A leucine on a helical face of Imm1, an immunity protein from Pseudomonadota, lay at the heart of this site, in a nonpolar patch bordered by charged side chains. A 73-residue minibinder was modelled against it. All the structures, and the effect of every sequence change, were computed rather than measured.

The target sequence: MTVSISFNGCTESIVSLKELGEALNRFDEVPQFELWVSAVDGPSMCMLRNCEHAWLMYLRHEGDSGFTSIGKAGQPGNEEYTLSNGQKDEYPVAWCIQVEQCYKAIADFYVNDGARPEWIDWLES

The starting binder: MAERVRRRFTREQLEVLRRVFEKSEGSSPEDLADALRFVLRLMFDLDEEEAEEYVEILMEIGYDGLDFIIRNL

Predicted complex (target, then binder):
């Protein structure tokens, strides 16, 4: 499967698991980012990261209201993230899962042709 | 070798590994090994030593060996 990856607004095509793995290793060195992984004319997954805080959004198609991860249900408060356009937005801490779980979900998405990983707790928006 | 793979991984994990072979069709052996290593390390949480061990085993049994294991679970 070919996916389009946008890392902090810089887009590249990924055509293999090797390329995906190499890209994720590079991105992991950056503590704050917005990462989109999109199947052509299909679903997409977004990872927002600020240091140890991270969460996922899954869209079934362009324009979908989507799904968000839930990792710390019941925890109050927000965490700030910097988006690709430089805008700063806050999102609930309750949505956060471990950074490594985000990478596992992205790999799962790729291997399973864009399917939503079932082992993540999702909240439909 | 096949028995070790059968006992080490769940059906679900074996099916993922089969998909790795399918997505790596036409790739060099090095690229396939890298893809297998990536999945074993990141998705299955194997450490580096164990991942390398199973990369070698999976490369040896190949897609046909893996498919045979899955069909006979």
């Amino acid at each position: 499967m070919t996916v389009s990856i946008s890392f902090n607004g810089c887009t590249e095509s990924i055509v293999s698991l090797k390329e995906l793995g190499e890209a994720l290793n590079r991105f992991d060195e950056v503590p704050q980012f917005e990462l989109w992984v999109s199947a052509v004319d299909g679903p997409s997954m977004c990872m927002l990261r600020n240091c140890e805080h991270a969460w996922l959004m899954y869209l079934r198609h362009e324009g979908d209201s989507g799904f968000t991860s839930i990792g710390k249900a019941g925890q109050p408060g927000n965490e700030e993230y910097t988006l690709s356009n430089g805008q700063k937005d806050e999102y609930p801490v309750a949505w956060c899962i471990q950074v490594e779980q985000c990478y596992k979900a992205i790999a799962d998405f790729y291997v399973n042709d864009g399917a939503r990983p079932e082992w993540i707790d999702w909240l439909e928006s | 070798m096949a028995e070790r793979v059968r006992r080490r991984f769940t059906r679900e994990q074996l099916e993922v590994l089969r998909r790795v072979f399918e997505k790596s069709e036409g790739s060099s052996p090095e690229d396939l090994a890298d893809a297998l290593r990536f999945v074993l390390r990141l998705m299955f949480d194997l450490d580096e030593e164990e991942a390398e061990e199973y990369v070698e085993i999976l490369m040896e049994i190949g897609y046909d060996g893996l498919d045979f294991i899955i069909r006979n679970l």

The binder presented its second and third helices. Its Val20, Ala35 and Phe38 gathered around that leucine, the target's Leu17, while its Asp31 and Asp45 paired with the target's Lys18 and Lys104, respectively. Each step was made on the running best and compared with it.

The first step changed serine 27 to glutamate, in a binder loop where the serine had no lasting contact with the target. This made predicted binding stronger, and it was kept. Glu27 only grazed the target's Ser16, so the contacts hardly explained the gain; an effect on the loop's shape or on longer-range electrostatics was possible.

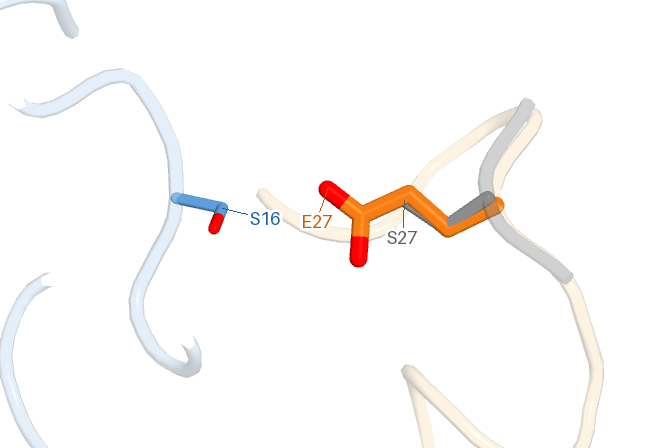
Serine 27 to glutamate beside the target's Ser16, with the old side chain in gray, the new one in orange and target residues in blue. Dashes in these pictures mark polar contacts in a single prediction; some don't hold up in repeat predictions, and the text doesn't count them.

Next came glutamate 27 to alanine, replacing the side chain that grazed the target's Ser16. The binder bearing alanine was predicted to stick worse than the running best, so glutamate stayed. Ala27 made no lasting contact, although the binder's Arg19 gained a hydrogen bond to the backbone of the target's Val111. Since glutamate beat both small residues, its charge or length probably mattered.

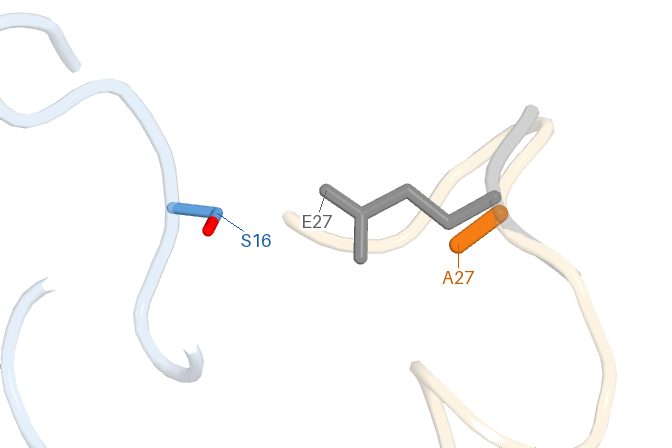
Glutamate 27 to alanine, with the target's Ser16.

Valine 39 to proline altered a third-helix residue in light contact with the target's Leu17 and Val111. In the modelled complex this was a strongly affinity-reducing change, and it was dropped. The binder could no longer be placed with confidence. Proline lacks the amide hydrogen that a helix needs, and it probably distorted the segment carrying much of the interface.

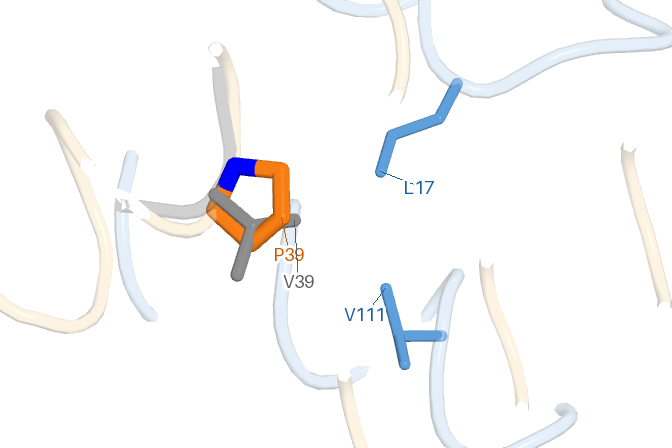
Valine 39 to proline, with the target's Leu17 and Val111.

A turn further along, methionine 43 to arginine replaced a side chain lying against the target's Ala107 and Asp108. Predicted affinity fell sharply relative to the running best, and methionine stayed. No reliable binding arrangement emerged. Arginine might have paired with Asp108, but the cost of pressing a charge against the nonpolar surface around Ala107 was probably greater.

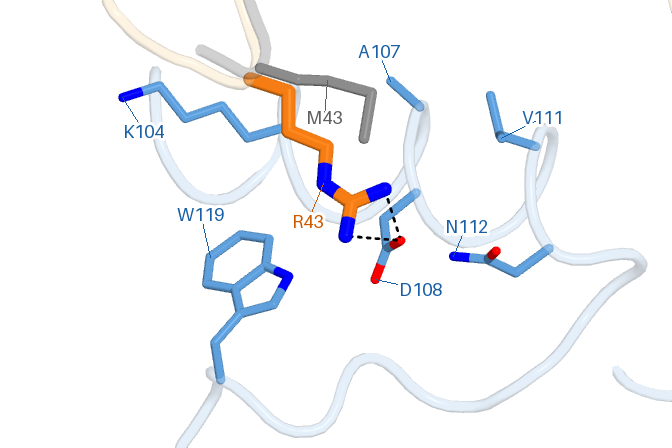
Methionine 43 to arginine, with target residues including Lys104, Ala107, Asp108 and Val111.

The next step combined arginine 19 to methionine with lysine 23 to isoleucine, both in the second helix. Arg19 had rested on the target's Val111 and hydrogen-bonded to Asn112; Lys23 had lain across the target's Tyr110 and Val111 and formed a salt bridge with Asp113. The pair left a weaker predicted binder and was discarded. Met19 still met Val111, whereas Ile23 leaned on the target's Leu17 instead. Losing the polar links or the contact with Tyr110 may have hurt, but neither substitution could be blamed alone.

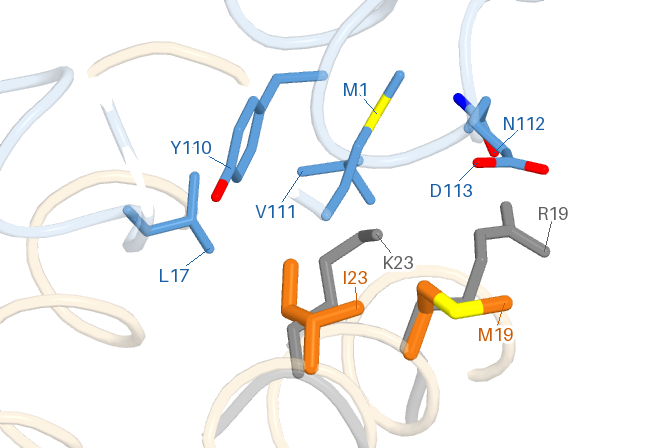
Arginine 19 to methionine and lysine 23 to isoleucine, with target residues including Leu17, Tyr110, Val111, Asn112 and Asp113.

Methionine 43 to histidine returned to the binder position over the target's Ala107 and Asp108. The target was predicted to find this variant a far looser partner, and it was set aside. Again the complex could not be modelled confidently. Taken with arginine, this suggested that the spot suited a flexible, nonpolar chain better than a polar group.

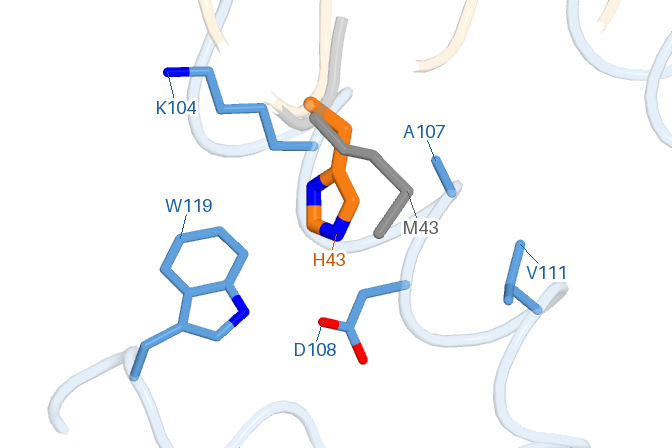
Methionine 43 to histidine, with target residues including Ala107, Asp108 and Val111.

Leucine 42 to tryptophan changed the neighbouring third-helix residue, which sat against the target's Tyr103 and Lys104. The substitution made computed binding much weaker and was not kept. There was no trustworthy placement to inspect, but the indole was plausibly too bulky to let the helix settle onto the target.

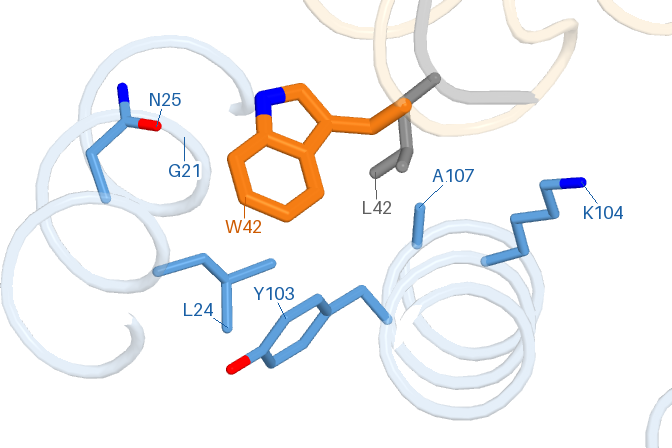
Leucine 42 to tryptophan, with target residues including Leu24, Tyr103, Lys104 and Ala107.

Lysine 23 to leucine then replaced the binder side chain that covered the target's Tyr110 and Val111 and paired with Asp113. This binder was expected to stick better than the running best, and took its place. Leu23 gave up the salt bridge and nestled against the target's Met1 and Val111, while the binder's Phe38 picked up contacts with the target's Leu20 and Leu24, also seen in the starting model. Well-fitted nonpolar contact was apparently worth more here than the ion pair.

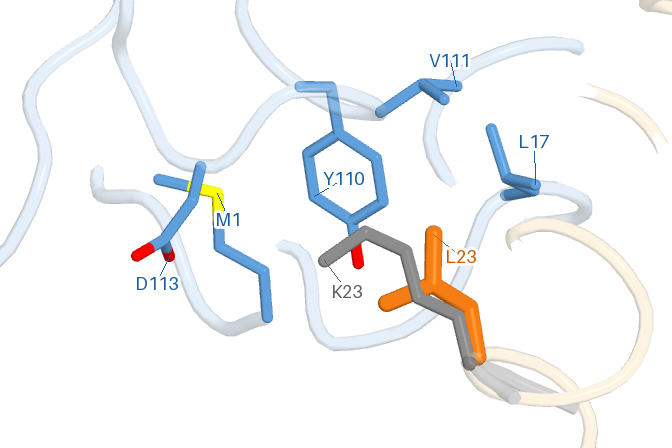
Lysine 23 to leucine, with the target's Met1, Leu17, Tyr110, Val111 and Asp113.

Valine 16 to threonine, in the second helix, came together with phenylalanine 44 to leucine, in the third. Val16 had only brushed the target's Val111, and Phe44 had no consistent target contact. The combination was predicted to enhance affinity, and both substitutions were carried forward. The new residues touched no more than the old, but the binder's Val39 now rested on the target's Leu17, and its Met43 reached Val111. The helices may have settled a little differently, though either substitution could have been responsible.

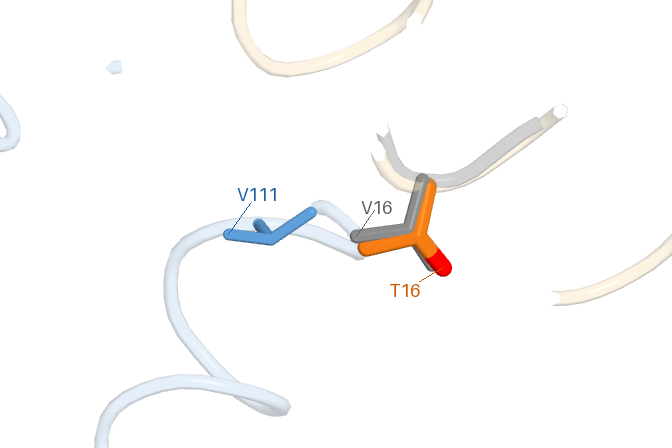
Valine 16 to threonine, with the target's Val111.

Threonine 16 to tyrosine was paired with leucine 42 to methionine. The threonine had skimmed the target's Val111, and the leucine had lain on its Tyr103 and Lys104. Computed affinity decreased greatly against the running best, and neither was kept. Tyr16 lay against the target's Asp108 and Val111 and hydrogen-bonded to the aspartate, Met42 retained the leucine's partners, and the binder's Arg19 gained a salt bridge to the target's Asp113. The binder's Phe38 did lose the target's Leu20, perhaps a sign of poorer seating, but the contacts did not readily explain so large a fall.

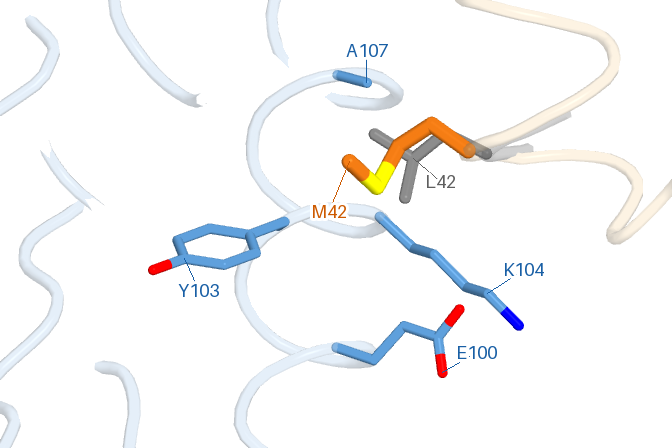
Leucine 42 to methionine, with the target's Glu100, Tyr103, Lys104 and Ala107.

Leucine 23 to phenylalanine enlarged a binder residue that by then touched the target's Met1, Leu17, Tyr110 and Val111. It left a much weaker predicted binder, so leucine remained. Phe23 held on to Leu17 and Val111 but lost Met1 and Tyr110. Hydrophobicity alone seemed insufficient, with the rigid ring probably fitting this surface less well.

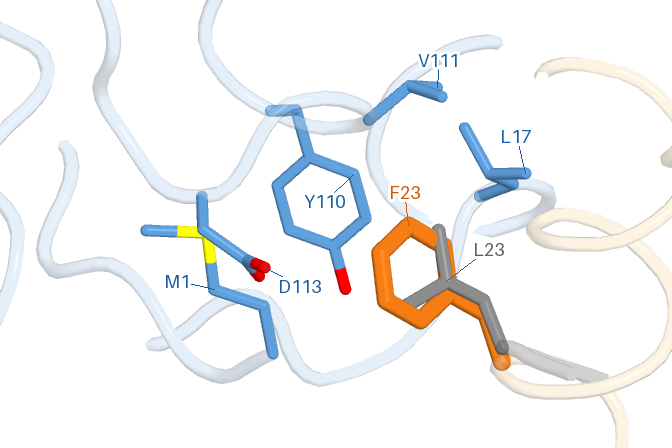
Leucine 23 to phenylalanine, with target residues including Met1, Leu17, Tyr110 and Val111.

Aspartate 31 to tryptophan and leucine 42 to glutamine followed, both in the third helix. Asp31 had lain against the target's Lys18 in a salt bridge, and Leu42 against the target's Tyr103 and Lys104. With both built in, the target was expected to find the binder a much looser partner, and the pair was dropped. The binder's position became uncertain. Tryptophan could not preserve the ion pair, and glutamine brought an amide to a packing position; either or both could have done the damage.

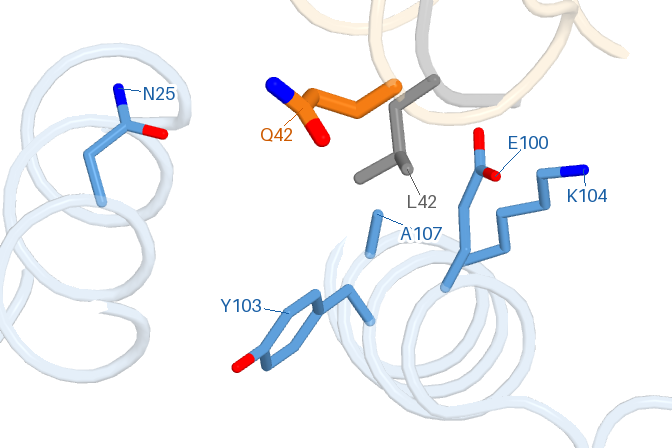
Leucine 42 to glutamine, with target residues including Asn25, Tyr103 and Lys104.

Phenylalanine 38 to threonine replaced the third-helix ring that spanned the target's Leu17, Leu20, Gly21, Leu24 and Ala107. This made predicted binding far weaker, and phenylalanine stayed. Thr38 scarcely reached Leu17 and Gly21. Elsewhere, the binder's Leu23 came off the target's Leu17, and its Leu42 off Tyr103. A glycine in a helix leaves a hollow among larger neighbours, and the ring had probably filled this one and steadied the surrounding interface.

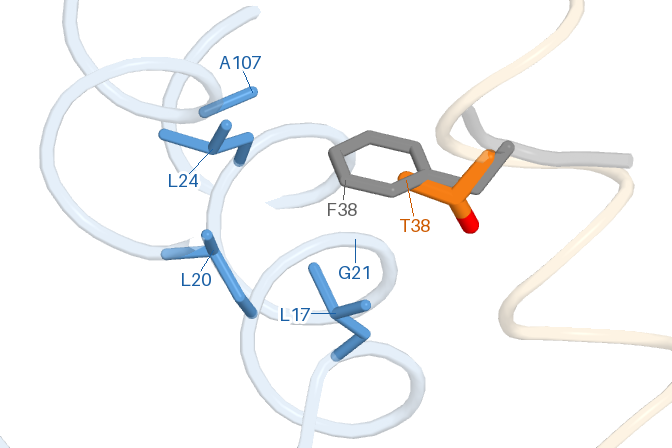
Phenylalanine 38 to threonine, with the target's Leu17, Leu20, Gly21, Leu24 and Ala107.

Leucine 42 to threonine shortened the binder side chain on the target's Tyr103 and Lys104. In the modelled complex this was an affinity-enhancing change, and it joined the running best. Thr42 kept only Tyr103, and the binder's Asp34 came near the like-charged Glu22 of the target, so the contacts did not account for the gain. Space may have been tight here, which would fit the results with tryptophan, methionine and glutamine, although the latter two were never tried alone.

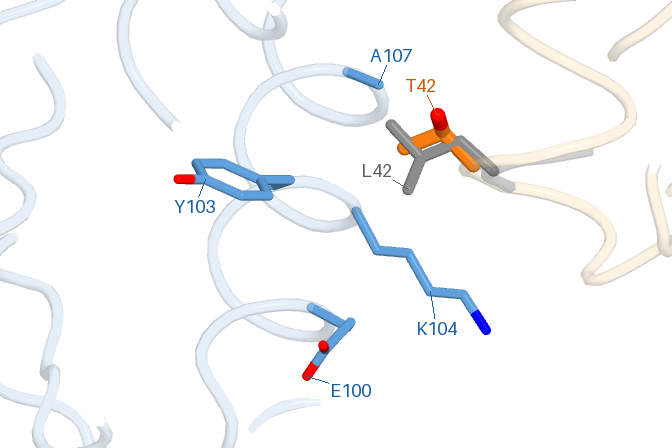
Leucine 42 to threonine, with the target's Glu100, Tyr103, Lys104 and Ala107.

Alanine 35 to glycine removed a third-helix methyl group that rested on the target's Leu17. Predicted affinity was roughly maintained, and the running best kept its alanine. Gly35 made only glancing contact with the target's Leu17 and Lys18, and the binder's Leu23 slipped off Leu17. The methyl group apparently contributed little.

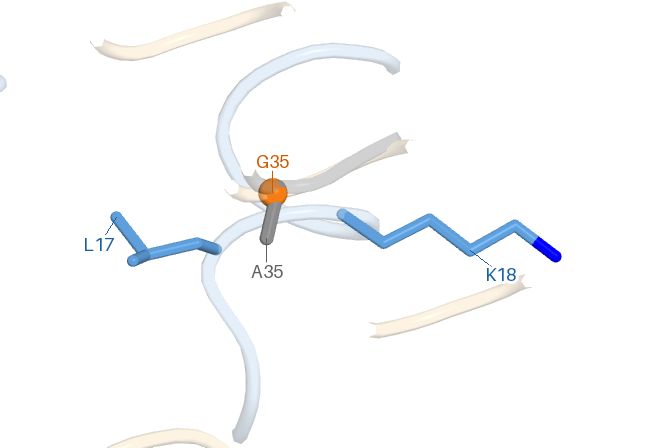
Alanine 35 to glycine, with the target's Leu17 and Lys18.

Leucine 23 to glutamate exchanged the binder residue then lying on the target's Leu17, Tyr110 and Val111. It left a far weaker binder in the prediction and was discarded. Glu23 lay against the target's Met1, Leu17 and Tyr110, hydrogen-bonding to the Met1 backbone and to Tyr110, but lost Val111. Those bonds probably did not repay the cost of stripping water from a carboxylate in nonpolar surroundings.

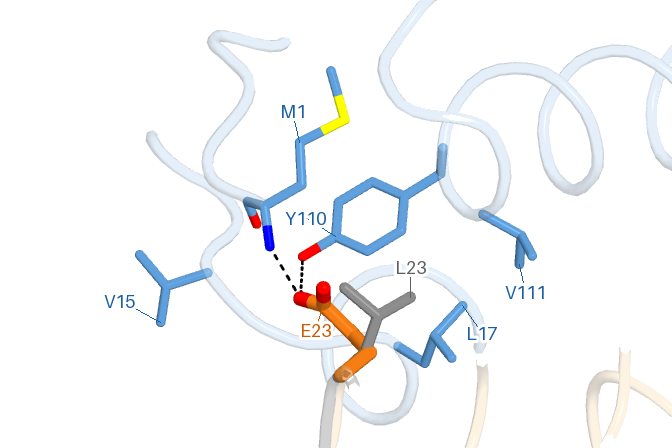
Leucine 23 to glutamate, with the target's Met1, Val15, Leu17, Tyr110 and Val111.

Arginine 19 to methionine was then combined with leucine 23 to phenylalanine. Arg19 had rested on the target's Val111, and Leu23 on its Leu17, Tyr110 and Val111. The target was predicted to find this a far looser partner, and the running best stood. Met19 preserved the Val111 contact, while Phe23 again lost Tyr110. Phenylalanine alone had been very costly earlier and may have sufficed here; the methionine's own effect remained unknown.

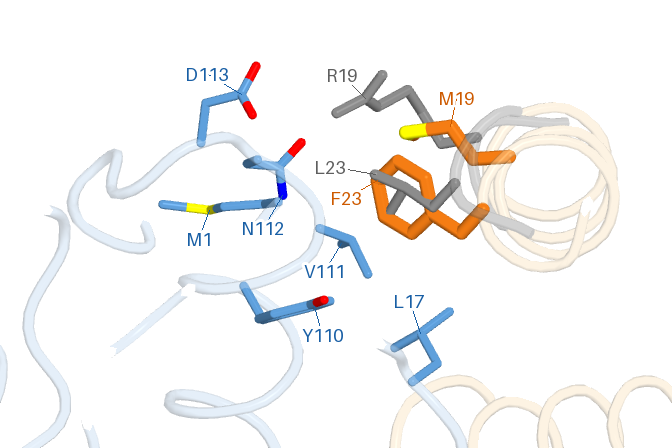
Arginine 19 to methionine and leucine 23 to phenylalanine, with target residues including Leu17, Tyr110 and Val111.

The best design overall carried valine 16 to threonine, lysine 23 to leucine, serine 27 to glutamate, leucine 42 to threonine and phenylalanine 44 to leucine. It was predicted to bind far better than the starting binder, with a confidently modelled interface.

Its sequence: MAERVRRRFTREQLETLRRVFELSEGESPEDLADALRFVLRTMLDLDEEEAEEYVEILMEIGYDGLDFIIRNL

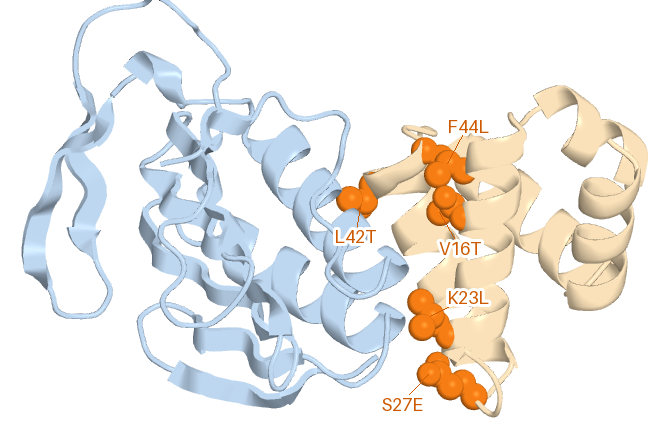
The whole final complex, with the target in pale blue, the binder in pale orange and the side chains that differ from the start as orange spheres.

What the predictions favored against Imm1 was a closely fitted nonpolar face on intact helices. It rested on an aromatic ring at binder position 38 over the target's Gly21 and nearby leucines, a leucine at 23 against the target's Leu17, Tyr110 and Val111, and a flexible, nonpolar methionine at 43 across the target's Ala107, Asp108 and Val111. A compact threonine was preferred at binder position 42, as were glutamate at 27 and the pairing of Thr16 with Leu44, for less evident reasons. The binder's Val20, Ala35 and Val39 surrounded the target's Leu17, and its Asp31 and Asp45 met the target's lysines, though neither salt bridge was tested in isolation. The predictions argued against proline at 39, shrinking the ring at 38 to threonine, arginine or histidine at 43, great bulk at 42, and phenylalanine or glutamate at 23, even when the glutamate brought new hydrogen bonds.